Biochemist: How does a small helical binder grip a site that mixes greasy side chains with polar groups and exposed backbone? The target is the tRNA(fMet)-specific endonuclease VapC from the Asgard group.

Target: MILADSTFLIDSLRKNLEVREFLKKNTSEIFFTTEINIFELYLGLYSSKILEKNQELFRKRIKGLEELILKFQVLTFGRGEAIQAAKILGNLNRSGNPIEFRDGLIAGIALFNGINKILTKNFDHFNRIQGIEVKTY

Starting binder: DEEEKEQRARIVRLLKAIFRTLFKRAKRLGKPDREKFIKKLDKLLEKLKSASDEKIKEVAKKLIKKLKKIQSKIARLLIEQ

Predicted complex (target, then binder):
């Protein structure tokens, strides 16, 4: 069971070869992502000035994103996830090793739901979190 | 002992998260398919609820395999509509 972050999702939308090869080697794996990651992808779409001017392309990008999301189990952000994320971020803050808060939310969601593997291109974003095994592709 | 209780709780939460996702997606299907897949998901959810703590890992492995197949079928149908 592996949680894919926004970098993996973005590369999936771009039909990245490394993503395709990873999926071929891991056909029995259950892939998760989070509503935080979906938020990040939608934020990118709504922030694009190019897509603002081209509604047909915007709708195609939304459709492609929604079709990609169907391949993942999407984890939500509730009270247990919030507390776990706060523990992670608080620990790192006290030790002088803060991380970006969204990465802490993602890791909190993963650990609360019993997922210790995060699939990402951003090794350095997650490698400081106790209990997380960082997977790259 | 405490480790076993926490492991059981994590397994159950993970399976419930998968069930929640699949129920939401199944509700987006047209009526005949929706009723078919909700009935299948309900039966599998009952197997999770009735599993003993000792058998939870074996039950989880079997449920995960079945839930992946159901996920693929629902996803295909949603893309086609």
């Amino acid at each position: 069971m592996i949680l894919a972050d926004s970098t993996f999702l973005i590369d999936s939308l771009r039909k990245n070869l490394e993503v395709r090869e990873f999926l071929k080697k891991n056909t029995s794996e259950i892939f998760f992502t989070t509503e935080i990651n979906i938020f990040e992808l939608y934020l990118g779409l709504y922030s694009s000035k190019i897509l603002e001017k081209n509604q047909e392309l915007f709708r195609k990008r939304i459709k492609g994103l929604e079709e990609l999301i169907l391949k993942f189990q999407v984890l939500t952000f509730g009270r247990g996830e919030a507390i776990q994320a706060a523990k992670i971020l608080g620990n790192l803050n006290r030790s002088g090793n803060p991380i970006e808060f969204r990465d802490g939310l993602i890791a909190g969601i993963a650990l609360f739901n019993g997922i210790n593997k995060i699939l990402t291109k951003n090794f350095d974003h997650f490698n400081r979190i106790q209990g997380i095994e960082v997977k790259t592709y | 002992d405490e480790e076993e209780k926490e492991q059981r709780a994590r397994i159950v939460r993970l399976l419930k998260a998968i069930f929640r996702t699949l129920f939401k997606r199944a509700k987006r299907l047209g009526k005949p398919d929706r009723e078919k897949f909700i009935k299948k998901l309900d039966k599998l959810l009952e197997k999770l609820k009735s599993a003993s703590d000792e058998k939870i890992k074996e039950v989880a492995k079997k449920l995960i395999k079945k839930l992946k197949k159901i996920q693929s079928k629902i996803a295909r149908l949603l893309i086609e509509q």

Structural biologist: It has to combine nonpolar packing with hydrogen bonds, here supplied by its first and third helices. The structures and all effects on binding are computed, not measured by experiment.

Biochemist: What does the binder mutation Leu14Phe do?

Structural biologist: It is expected to reduce affinity sharply. Leu14, in the first helix, rests against the target's Met1, Phe32 and Ile115; with phenylalanine, no reliable binding mode emerges. The ring may be too bulky for this nonpolar patch.

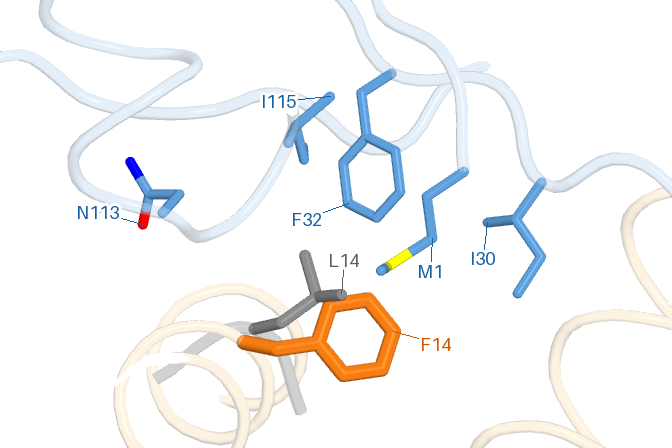
Leu14Phe near the target's Met1, Phe32 and Ile115, with the old side chain gray, the new one orange and target residues blue. In every panel, a dashed line is a polar contact in that particular model; the text goes by what most predictions agree on, which may be fewer bonds.

Biochemist: And Ala75Leu, in the third helix?

Structural biologist: The variant is predicted to bind much worse. Ala75 only grazes the target's Leu70, and leucine leaves the placement uncertain. That gap perhaps has little room to fill.

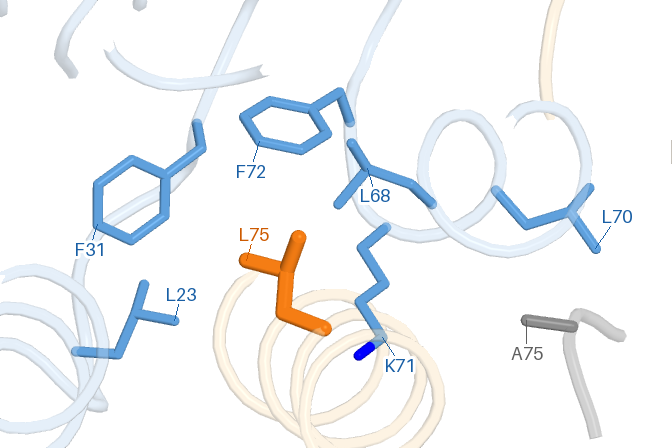
Ala75Leu, overlaid on the earlier pose, near the target's Leu70 and Lys71.

Biochemist: What about Leu14Met + Arg20Tyr?

Structural biologist: Together they are expected to reduce affinity greatly, with no dependable pose. Methionine reshapes the side chain on the nonpolar patch, while tyrosine removes a first-helix charge that brushes the target's Thr76. Either could be responsible.

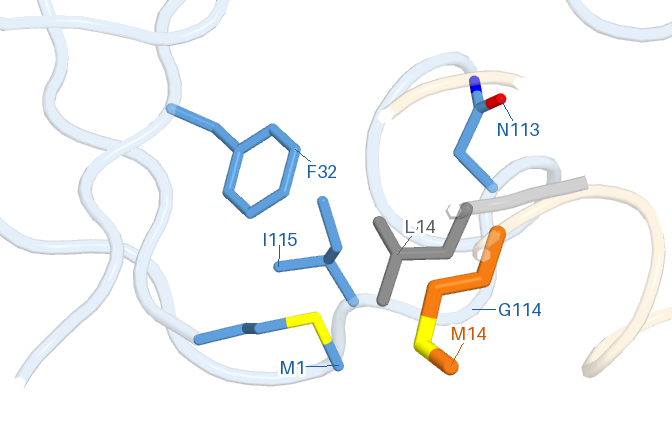
Leu14Met beside the target's Met1, Phe32 and Ile115.

Biochemist: How does Ile64Leu + Gln71Glu fare?

Structural biologist: It is predicted to bind far worse. In the third helix, Ile64 lies against the target's Met1 and Ile30, and Gln71 hydrogen-bonds to the target's Gln73 and Lys71 backbone. The variant has no clear pose. Glutamate cannot donate hydrogen bonds as glutamine does, but that mutation is not isolated.

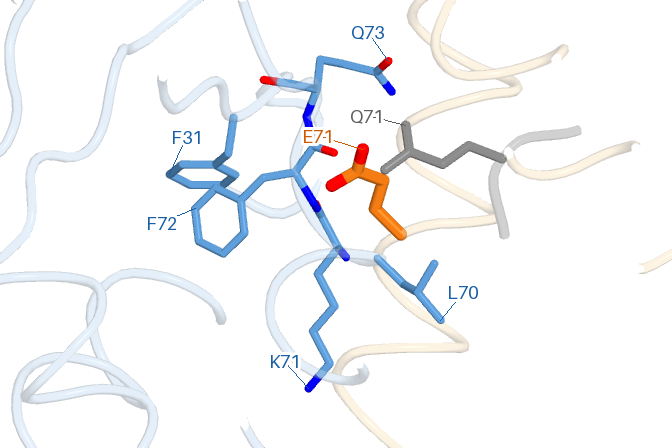
Gln71Glu, overlaid on the earlier pose, near the target's Lys71 and Gln73.

Biochemist: Suppose the mutations are Leu14Phe + Leu78Thr.

Structural biologist: These are expected to reduce affinity heavily, again without a trustworthy pose. Threonine shortens a third-helix side chain that covers the target's Leu70 and makes it more polar. Leu14Phe is damaging alone, though, so threonine's share is unknown.

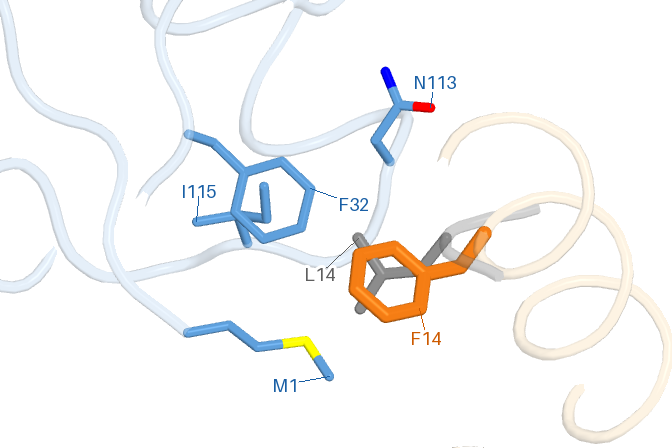
Leu14Phe, overlaid on the earlier pose, near the target's Met1, Phe32 and Asn113.

Biochemist: What follows from Arg10Trp + Lys68Pro?

Structural biologist: The pair is predicted to bind much worse. Arg10, in the first helix, leans on the target's Gly114. Lys68 hydrogen-bonds to the target's loop backbone at Thr27, Ser28 and Glu29. The variant finds no firm placement. Proline cannot make those bonds and may kink the third helix, although tryptophan's bulk could also matter.

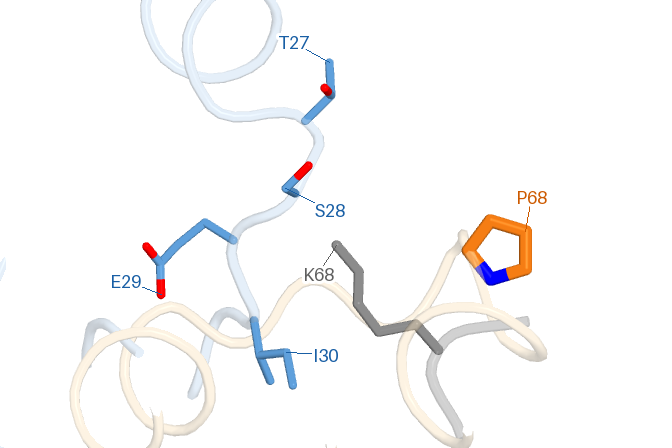
Lys68Pro, overlaid on the earlier pose, beside the target's Thr27 through Ile30.

Biochemist: And Ile18Asn + Arg20Ser?

Structural biologist: That combination is expected to reduce affinity substantially. Ile18, in the first helix, contacts the target's Phe32 and Gln73, whereas Arg20 has little contact. The pose becomes unreliable, plausibly because asparagine suits an aromatic neighbor poorly, but serine may contribute.

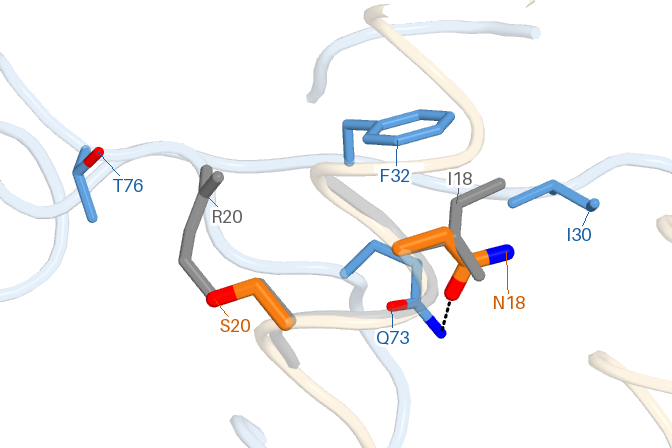
Ile18Asn + Arg20Ser near the target's Phe32, Gln73 and Thr76.

Biochemist: What does Leu78Val do?

Structural biologist: With it, the design is predicted to bind far worse and has no well-defined pose. Valine is still nonpolar, but it may fall short of the target's Leu70, and its branching near the backbone suits a helix less well.

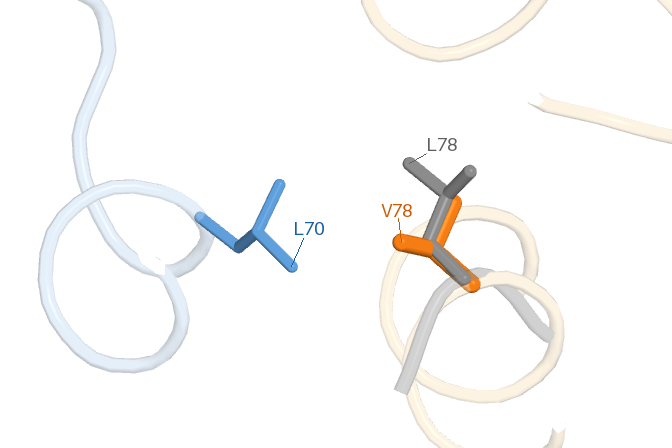
Leu78Val, overlaid on the earlier pose, beside the target's Leu70.

Biochemist: How about Arg13Tyr?

Structural biologist: Tyrosine is expected to reduce affinity markedly. From the first helix, Arg13 lies along the target's Phe112 and hydrogen-bonds to its backbone. The variant has no convincing placement; a rigid ring probably cannot reproduce arginine's flexible reach.

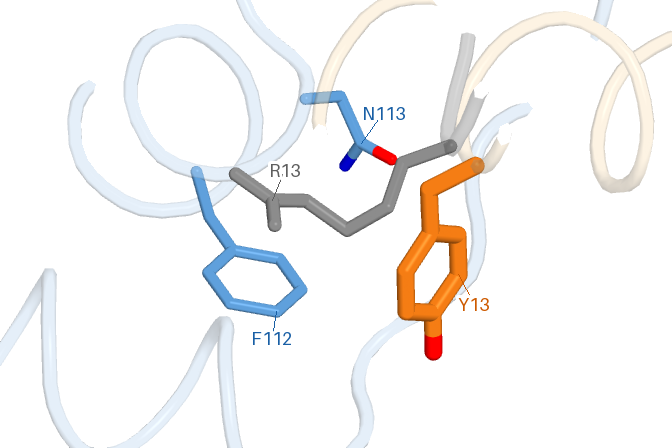
Arg13Tyr, overlaid on the earlier pose, near the target's Phe112 and Asn113.

Biochemist: And Lys47Ile, in the second helix?

Structural biologist: It is predicted to bind much worse, with an uncertain pose. Lys47 has no persistent contact with the target, so the interface offers no explanation.

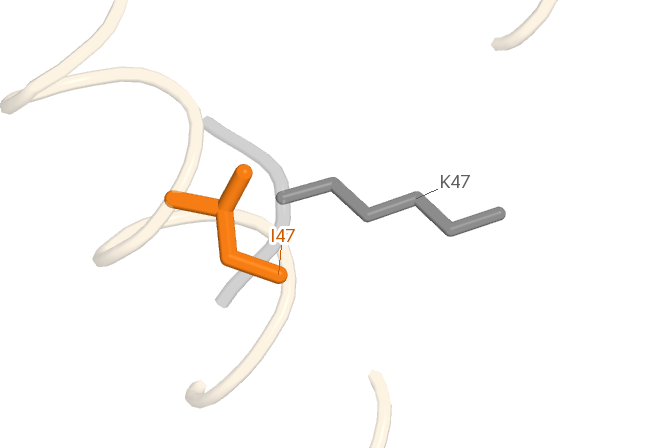
Lys47Ile, overlaid on the earlier pose, with no target residue close enough to draw.

Biochemist: What happens with Ile18His + Thr21Tyr?

Structural biologist: The two are expected to reduce affinity steeply. Both original first-helix residues touch the target's Gln73, and Ile18 also meets its Phe32. No stable placement appears. Two rings might crowd this surface, but their effects cannot be separated.

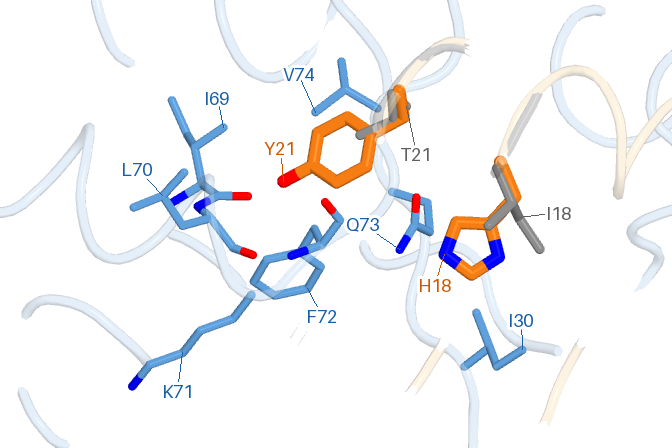
Ile18His + Thr21Tyr, overlaid on the earlier pose, near the target's Ile30, Gln73 and Val74.

Biochemist: What about Gln71His?

Structural biologist: This variant is predicted to bind far worse and lacks a reliable pose. Histidine can hydrogen-bond, but it presumably misses the geometry that lets glutamine engage both the target's Gln73 and its Lys71 backbone.

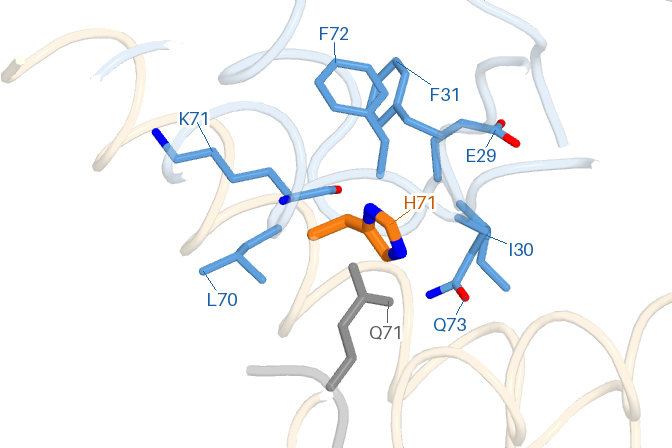
Gln71His, overlaid on the earlier pose, near the target's Lys71 and Gln73.

Biochemist: And Gln71Tyr + Ala75Ile?

Structural biologist: They are expected to reduce affinity severely, leaving the pose unresolved. The glutamine's hydrogen-bonding amide goes, and bulk is added beside the target's Leu70. Both resemble earlier unfavorable mutations, so neither can be singled out.

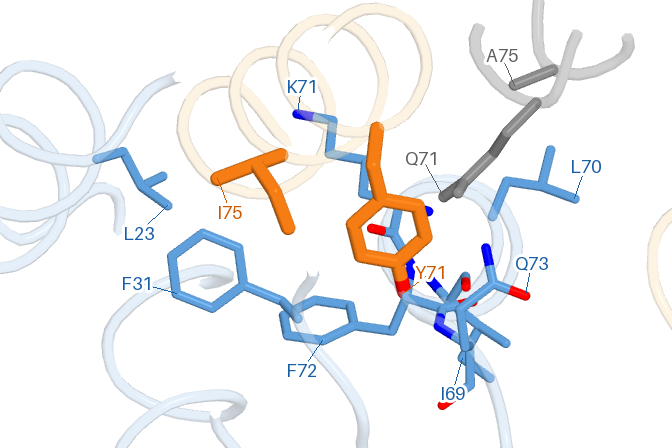
Gln71Tyr + Ala75Ile, overlaid on the earlier pose, near the target's Leu70, Lys71 and Gln73.

Biochemist: How does Leu22Gln, in the first helix, turn out?

Structural biologist: It is predicted to bind much worse. Leucine skims the target's Gln73, and glutamine hydrogen-bonds to it, but the binder shifts. Despite new packing on the target's Glu29, Ile30 and Leu70, the binder's Arg25 loses its bonds to the target's Ile69 and Phe72 backbone, and Ile18 leaves the target's Gln73. Those losses seem to outweigh the gains. The starting sequence remains the best design so far.

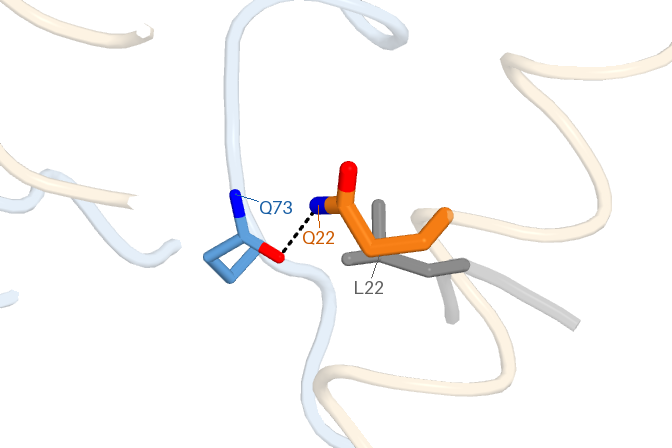
Leu22Gln beside the target's Gln73.

Biochemist: And Thr21Asn?

Structural biologist: Asparagine is expected to enhance affinity greatly. Threonine only packs against the target's Gln73; asparagine keeps that contact, reaches the target's Val74 and hydrogen-bonds to its backbone. A short amide seems well matched to this exposed strand. The binder's Gln71 also gains packing on the target's Gln73, while Lys68 loses its bond to the target's Ser28. This becomes the best design so far.

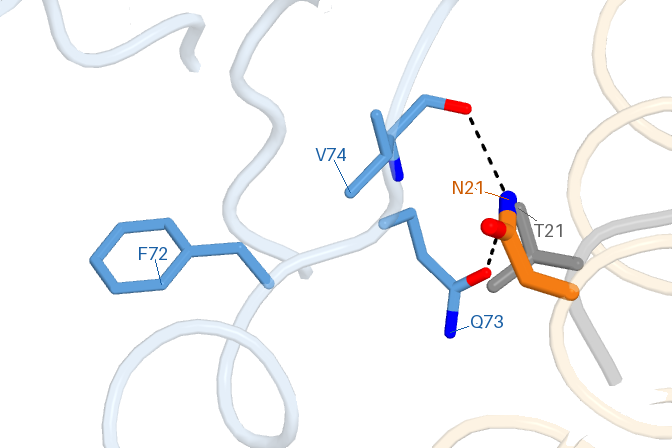
Thr21Asn beside the target's Phe72, Gln73 and Val74.

Biochemist: With Asn21 carried forward, what does Leu14Phe + Leu78Ile do?

Structural biologist: It is predicted to bind far worse than the best design so far, with no credible pose. Phenylalanine may again crowd the target's nonpolar patch, and isoleucine may fit the target's Leu70 less well. This trial cannot apportion the loss.

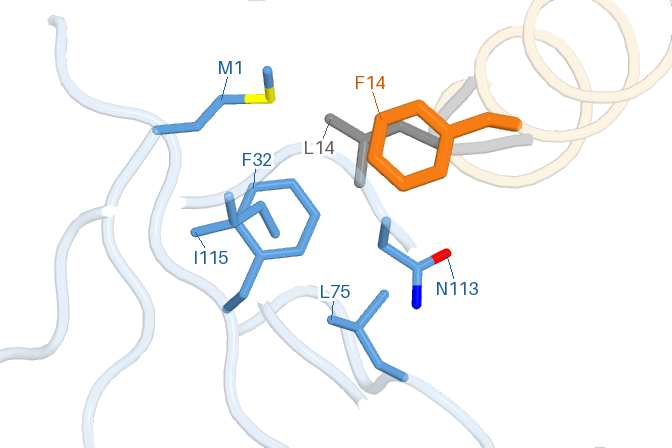
Leu14Phe near the target's Met1, Phe32 and Ile115.

Biochemist: What about Leu14Ala + Ile64Ser, also with Asn21?

Structural biologist: This pair is expected to enhance affinity, and both mutations are kept. Ala14 retains contact with the target's Met1, gives up its Phe32 and Ile115, and forms a backbone-to-backbone hydrogen bond with its Asn113. Ser64 only brushes the target's Ile30, where isoleucine packed.

The binder's Arg13 gains a bond to the target's Leu111 backbone and trades packing on Phe112 for Gly114, while the binder's Leu15 reaches the target's Met1. Asn21 and Lys68 lose packing on the target's Val74 and Ile30, respectively. Smaller side chains may let the first helix settle closer, but neither mutation can be credited alone.

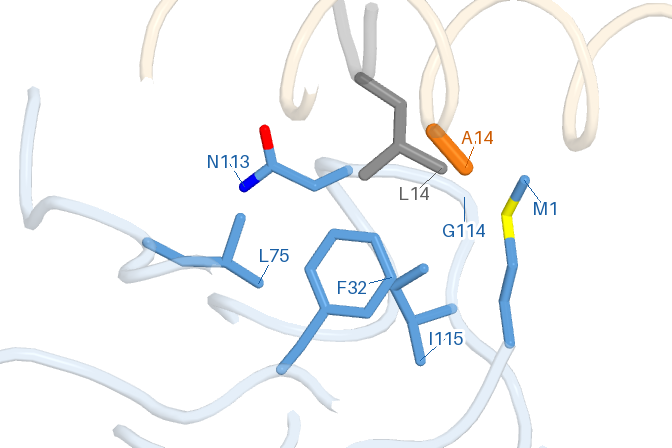
Leu14Ala near the target's Met1, Phe32 and Asn113.

Biochemist: Which design comes out best overall?

Structural biologist: The one carrying Leu14Ala + Thr21Asn + Ile64Ser. It is predicted to bind far better than the start, with a confidently modelled interface.

Final binder: DEEEKEQRARIVRALKAIFRNLFKRAKRLGKPDREKFIKKLDKLLEKLKSASDEKIKEVAKKLSKKLKKIQSKIARLLIEQ

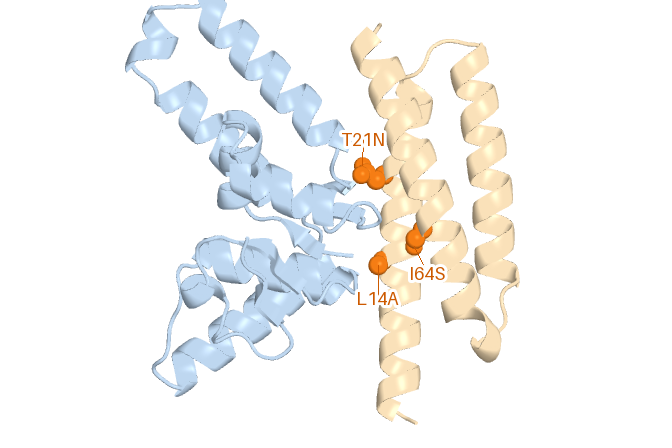
The final complex, with the target pale blue, the binder pale orange and side chains that differ from the start as orange spheres.

Biochemist: So what does this target want from a binder?

Structural biologist: The predictions favor long hydrogen-bond donors facing its backbone: the binder's Arg13 at the target's Leu111 and Phe112, Arg25 at Ile69, Leu70 and Phe72, and Lys68 at Thr27 and Glu29. They also favor amides at binder positions 21 and 71. In the final model, both hydrogen-bond to the target's Gln73, and Gln71 also engages nearby backbone.

Nonpolar contact comes from the binder's Ile18 on the target's Met1, Ile30 and Phe32, and from Ala75, Leu78 and Ile79 around the target's Leu70. Small residues at binder positions 14 and 64 are favored as a pair.

In the binder, the predictions argue against added bulk at 14 or 75, rings at 13 or 71, a shorter side chain at 78, and a new hydrogen bond, like that of Gln22, that comes at the cost of existing backbone bonds.